# Side-chain swaps in a nanobody against a tRNA-binding domain

The target is the tRNA-binding domain of methionine--tRNA ligase from Methanoregula boonei.

Target sequence: DFSKVEIKTGKVLAAESIPKSSKLLKLQVDIGGETRQIVSGIAAFYKPDELVGKDVIVLTNLAPAKIFGVESNGMILAAGDAASLLTPLKPVEPGTKIR

Starting nanobody, numbered sequentially: ELQLVESGGGLVQAGGSLTVSCAASGFTLDDYIMHWSRQAPGKERELVATILDSGTTGYADTVKGRFTISRDNAKNTLYLQMNSLKPEDTAMYYCARREPGKRGKIYWGQGTQVTVSG

Predicted starting complex, target first:
């Protein structure tokens, strides 16, 4: 049921590698007046510096999780085995609802 | 009381340079993720540059190689050095703060206007 999922646009404020992990990045993502720390398995496909300022799609109503000892409060949506990140075709403010 | 006060904006000719500052009070700057964003008339606010509490920096593609974010912990002040300015850099520039490693609100300053002519 799509209505049970909360999905918003976000803007990547910061990204960095997680020590001793070749797969994970730690992201700080603005979702409209609130920032979420999100751990995402996209390090093989994206370098931290190319993500800063990019618009992403964030699943925002997940329970907090610890991944490799790091707290994650959301999920960045990506397509396929190459983790192609989803982004709006036209610019929108961070925190815009997906419907 | 938490305050972020930007200053140093002004009118600059294309190709010129300008530094904007953000004086912080009520918290220690290098305990937080700090960033600069900008908003031009009729456009959405866009991220410009970030400095993490660790000191690691990041830049939007539109400003890489031209802008430098830095901080001076003794003055509790964040800086944005802007070189090779273009008319499309014209915007209100905002300083912002986020708590590292947690969910938290973004705190914004009032902004300082940078206008690039030519």
């Amino acid at each position: 049921d799509f209505s049970k999922v909360e999905i918003k646009t976000g803007k990547v404020l910061a990204a960095e590698s997680i020590p001793k992990s070749s797969k994970l990045l730690k992201l700080q993502v603005d979702i409209g007046g609130e920032t979420r720390q999100i751990v995402s398995g996209i390090a093989a496909f994206y370098k931290p510096d190319e993500l800063v300022g990019k618009d992403v799609i964030v699943l925002t109503n997940l329970a907090p999780a610890k991944i490799f000892g790091v707290e994650s409060n959301g999920m960045i949506l990506a397509a396929g085995d190459a983790a192609s990140l989803l982004t709006p075709l036209k610019p929108v403010e961070p925190g815009t609802k997906i419907r | 009381e938490l305050q972020l006060v930007e200053s140093g904006g002004g009118l600059v000719q294309a190709g010129g340079s300008l530094t904007v500052s953000c004086a912080a009070s009520g918290f220690t700057l290098d305990d937080y993720i700090m960033h600069w964003s900008r908003q031009a008339p009729g456009k959405e606010r866009e991220l410009v540059a970030t400095i993490l509490d660790s000191g690691t920096t990041g830049y939007a593609d539109t400003v890489k190689g031209r802008f430098t974010i830095s901080r001076d912990n003794a003055k509790n002040t964040l800086y944005l050095q802007m070189n090779s300015l273009k008319p499309e850099d014209t915007a209100m520039y905002y300083c912002a703060r986020r708590e590292p490693g947690k969910r938290g609100k973004i705190y914004w300053g009032q902004g300082t206007q940078v206008t690039v002519s030519g």

All structures and binding outcomes here are computed predictions, not assay results.

## CDR3 and CDR1

Round 1 is R103P in CDR3, where the arginine forms a salt bridge with target E34 and lies against target N73 and the like-charged R36. If you make this swap, predicted binding goes down. The nanobody shifts pose, putting the proline against target P64 and N73. The lost charge or stiffer backbone may unsettle this version of the loop.

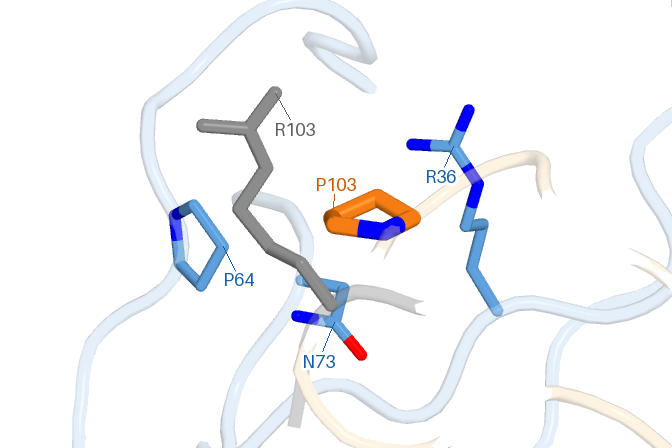
R103P near target R36, P64 and N73, with the old binder overlaid on the new pose, the old side chain gray, the new one orange and target residues blue. Throughout, dashed lines are the polar contacts of just the one model drawn; some don't hold up in repeat predictions, and the text doesn't count them.

Round 2 tries L29I, at a CDR1 position with no lasting target contact. If I had to sum up the prediction in a word, it'd be neutral. The isoleucine finds no steady partner either, probably why it matters so little.

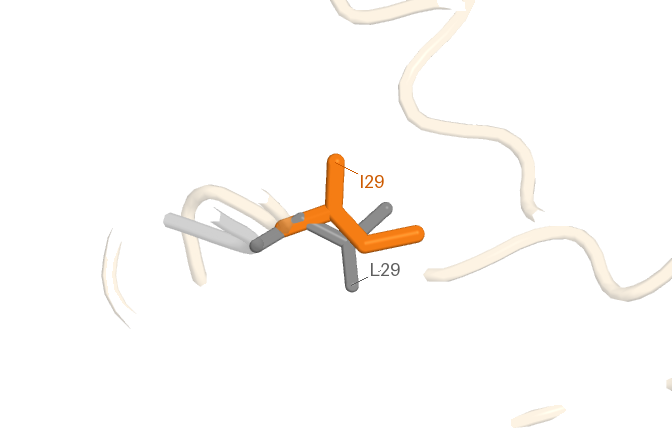
L29I, with no target residue near enough to draw.

Round 3 is R103P+I106T, which also replaces an isoleucine that rests on target D30 and shares a backbone hydrogen bond with target G33. This variant is predicted to perform worse than the reference (the best design so far, still the starting one). The pose changes again, with P103 against target R36, P64 and N73, while T106 has no stable contact. The proline alone already hurts, so the threonine's share is unclear.

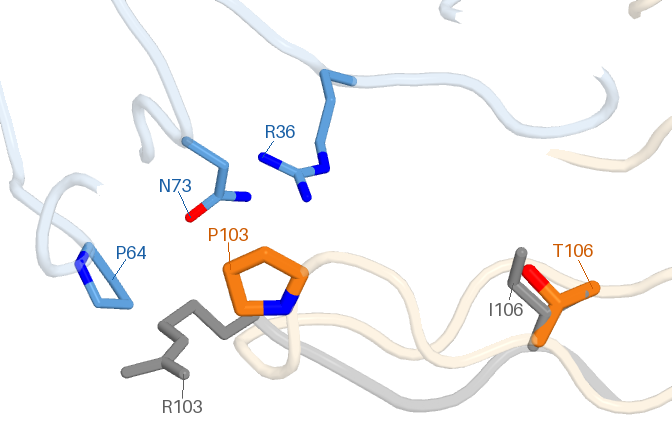
R103P+I106T near target R36, P64 and N73, with the old binder overlaid on the new pose.

Round 4, G104Q, replaces a glycine whose backbone hydrogen-bonds to that of target T35. Predicted binding after the swap is weaker. No reliable pose emerges, so crowding by the long side chain is only a guess.

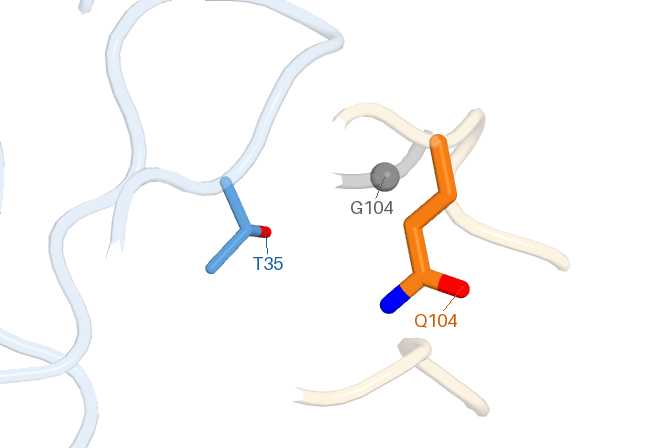
G104Q beside target T35.

Round 5 is I33L+I106V. Binder I33, in CDR1, sits against target Q28, and I106 meets target D30 and G33. Carrying both swaps, the binder is expected to attach far more firmly, and it becomes the reference. L33 keeps the Q28 contact, V106 settles against G33 without the hydrogen bond, and the backbone of binder G101 now bonds to Q28. Subtly different hydrophobic shapes may seat the loops better, but neither swap can take sole credit.

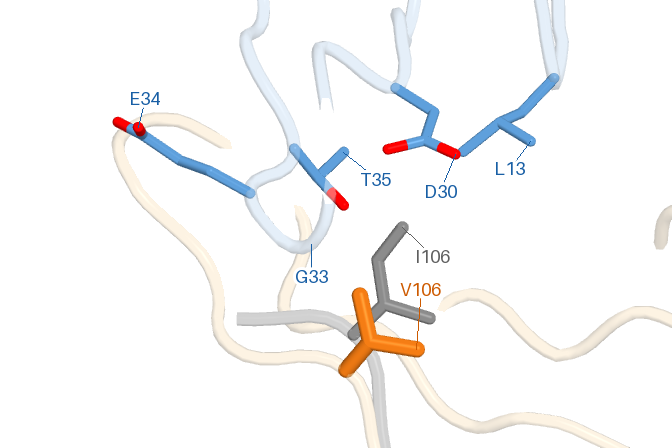
I106V among target L13, D30, G33, E34 and T35.

Round 6, P100V, changes a CDR3 proline that only grazes target Q28. Make this swap and predicted binding goes up, so it carries forward. The valine just brushes target Q28 and Q37. However, binder T56 gains a hydrogen bond to target E16 and V106 gains the backbone bond to target G33, while G101 loses its bond. Removing the proline ring plausibly lets the loop readjust.

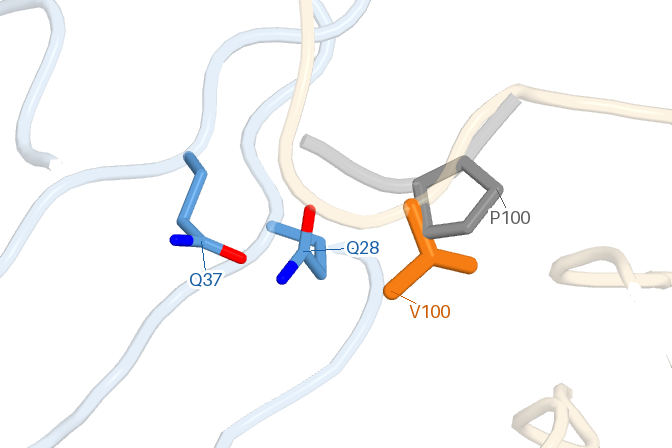
P100V near target Q28 and Q37.

Round 7 is R103P+V106I, at residues touching target E34 and R36, and target G33, respectively. In a word, the prediction is neutral, and the reference stays. P103 leans on E34, I106 leans on G33, and binder K102 gains a backbone bond to target T35. That bond may offset the lost salt bridge, suggesting that proline's cost depends on the surrounding loop.

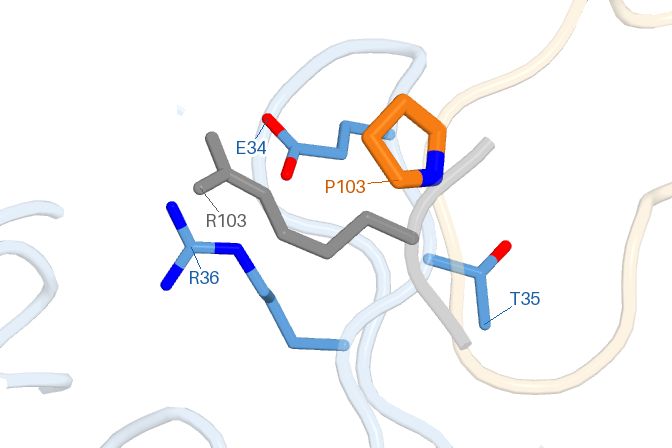
R103P beside target E34, T35 and R36.

## CDR2 and the end of CDR3

Round 8 tries Y59V in CDR2, where the tyrosine skims target D49 and V52. The variant is predicted to perform slightly worse than the reference. Valine skims the same residues, but binder T56 loses its hydrogen bond to target E16. The aromatic ring may help position CDR2.

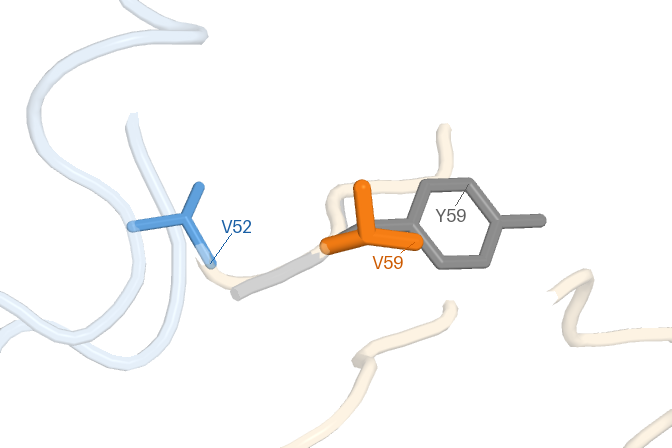
Y59V near target V52.

Round 9, V106T, alters the valine that nestles against target G33 and bonds to its backbone. Computed binding afterward is about the same, and valine stays. Threonine makes only glancing contact with G33, though its similar branched shape may be enough to preserve the loop.

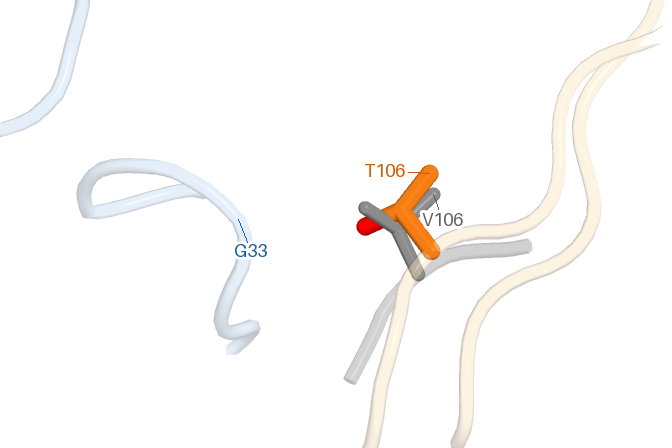
V106T beside target G33.

Round 10 is G58I, at a CDR2 glycine that scarcely reaches target V52. Carrying it, the binder is expected to attach far less firmly. The isoleucine presses on target A14 and V52, while binder T50 and L52 lose their packing against target L13 and A14, respectively. The added bulk probably props CDR2 away from the target strand.

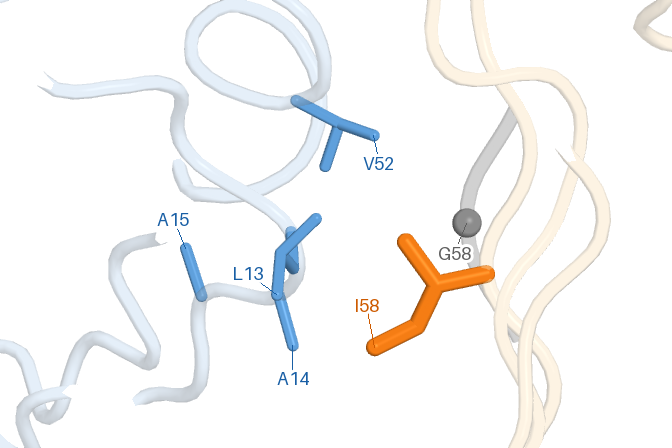
G58I among target L13, A14, A15 and V52.

Round 11 is Y59L+G104N, changing the tyrosine near target D49 and V52 and the glycine bonded to target T35. With these swaps, predicted binding goes down. Both positions keep their contacts, but binder T56 loses its hydrogen bond to target E16, and R103 its salt bridge to target E34. The T56 loss echoes round 8, although either swap could be responsible.

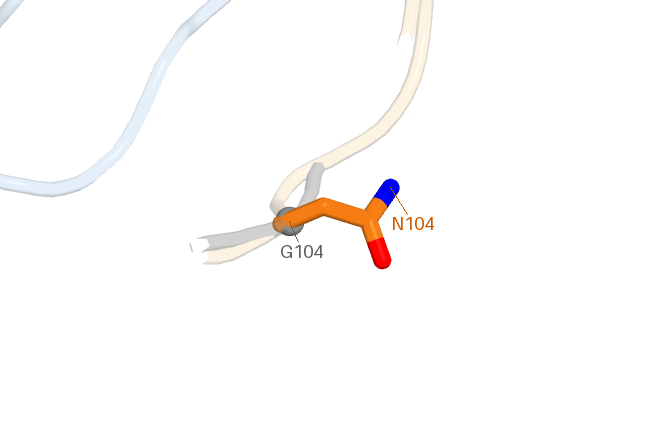
G104N, with no target residue close enough to show.

## The loops facing target T35, D30 and E16

Round 12, G104S, returns to the glycine paired with the backbone of target T35. I'd sum up the prediction as slightly better, making this the reference. Serine hydrogen-bonds to the T35 backbone, as does binder G101, and V100 now rests against T35, although R103 loses its salt bridge. A small polar side chain seems to fit where the larger amides may not.

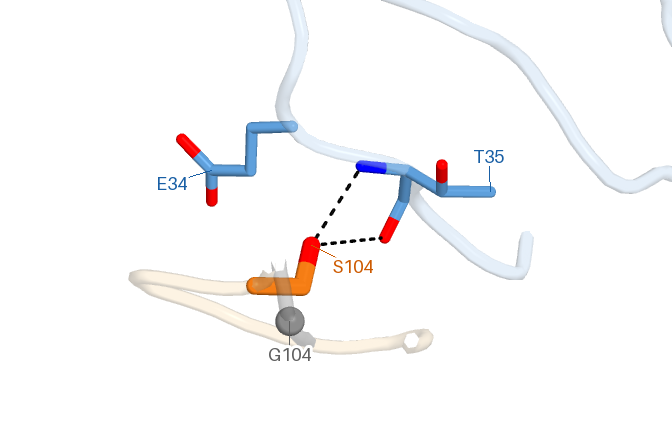
G104S beside target E34 and T35.

Round 13 is R98H+K102H in CDR3. R98 lies against target L13, forms a salt bridge with target D30 and hydrogen-bonds to target T35, while K102 rests on target R36. The variant is predicted to perform far worse than the reference. H98 keeps L13 and T35 but loses D30, H102 bonds to target E71, and binder T56 comes off target E16. Histidine is shorter and mostly uncharged, so I suspect the missing D30 salt bridge, but the pair doesn't isolate it.

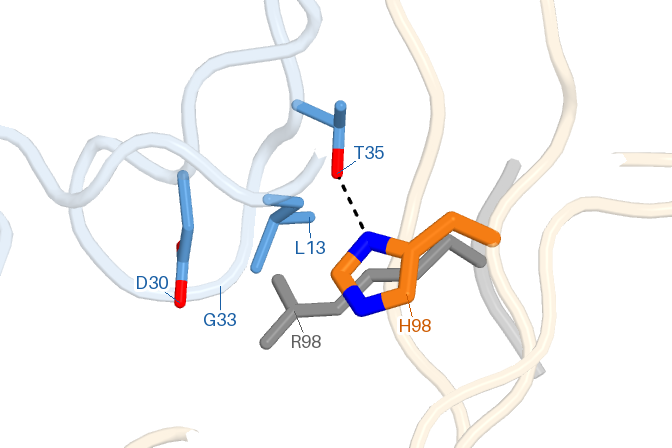
R98H among target L13, D30, G33 and T35.

Round 14 is L33I+T56R. L33 touches target L13 and Q28, and T56 hydrogen-bonds to target E16. Modelled binding after these swaps is about the same, so neither is kept. R56 forms a salt bridge with E16, while I33 keeps only Q28. A gain and a loss may cancel, or both may be minor.

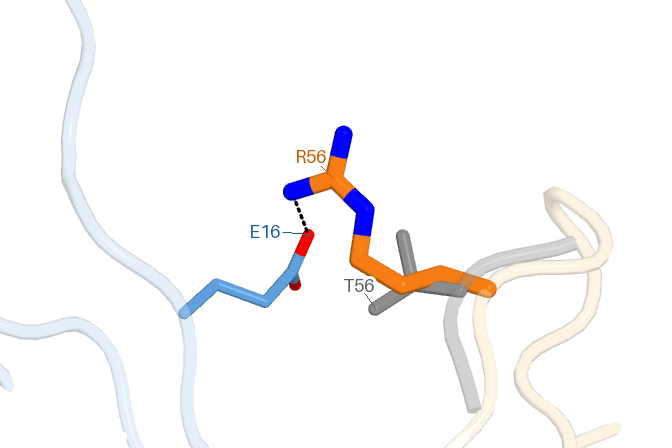
T56R beside target E16.

## The whole interface

The best design is the one from round 12, carrying I33L+P100V+G104S+I106V. It is predicted to bind far better than the start, with a confidently modelled interface.

Final sequence: ELQLVESGGGLVQAGGSLTVSCAASGFTLDDYLMHWSRQAPGKERELVATILDSGTTGYADTVKGRFTISRDNAKNTLYLQMNSLKPEDTAMYYCARREVGKRSKVYWGQGTQVTVSG

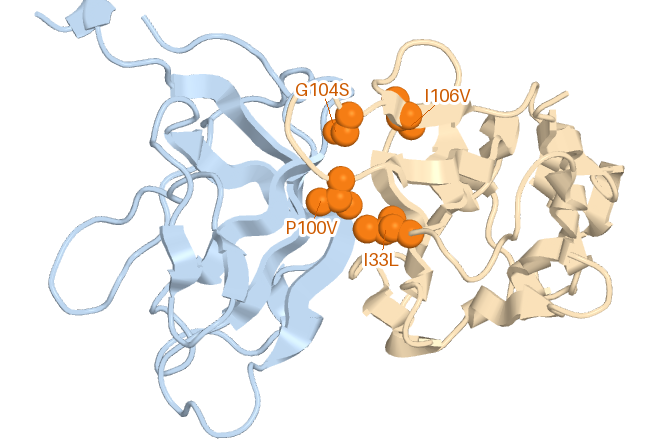
The final complex, with the target pale blue, the binder pale orange and side chains that differ from the start as orange spheres.

The predictions favor hydrophobic cover over target L13, A14 and V52, supplied by binder L33, L47 and L52, with T50 bonding to the L13 backbone. Around that patch they favor complementary polar partners: binder R98 for target D30, D61 for target K54, and a hydrogen-bond donor at 56 for target E16.

Along target G33 to T35, CDR3 holds on largely through backbone hydrogen bonds. It does best in the models with valine at 100, serine at 104 and a compact branched residue at 106, while a salt bridge from 103 appears dispensable. The predictions argue against bulk at binder 58, glutamine at 104, trading Y59 for an aliphatic residue, and histidines at 98 and 102 together. Proline at 103 is a risk, tolerated only alongside other loop changes.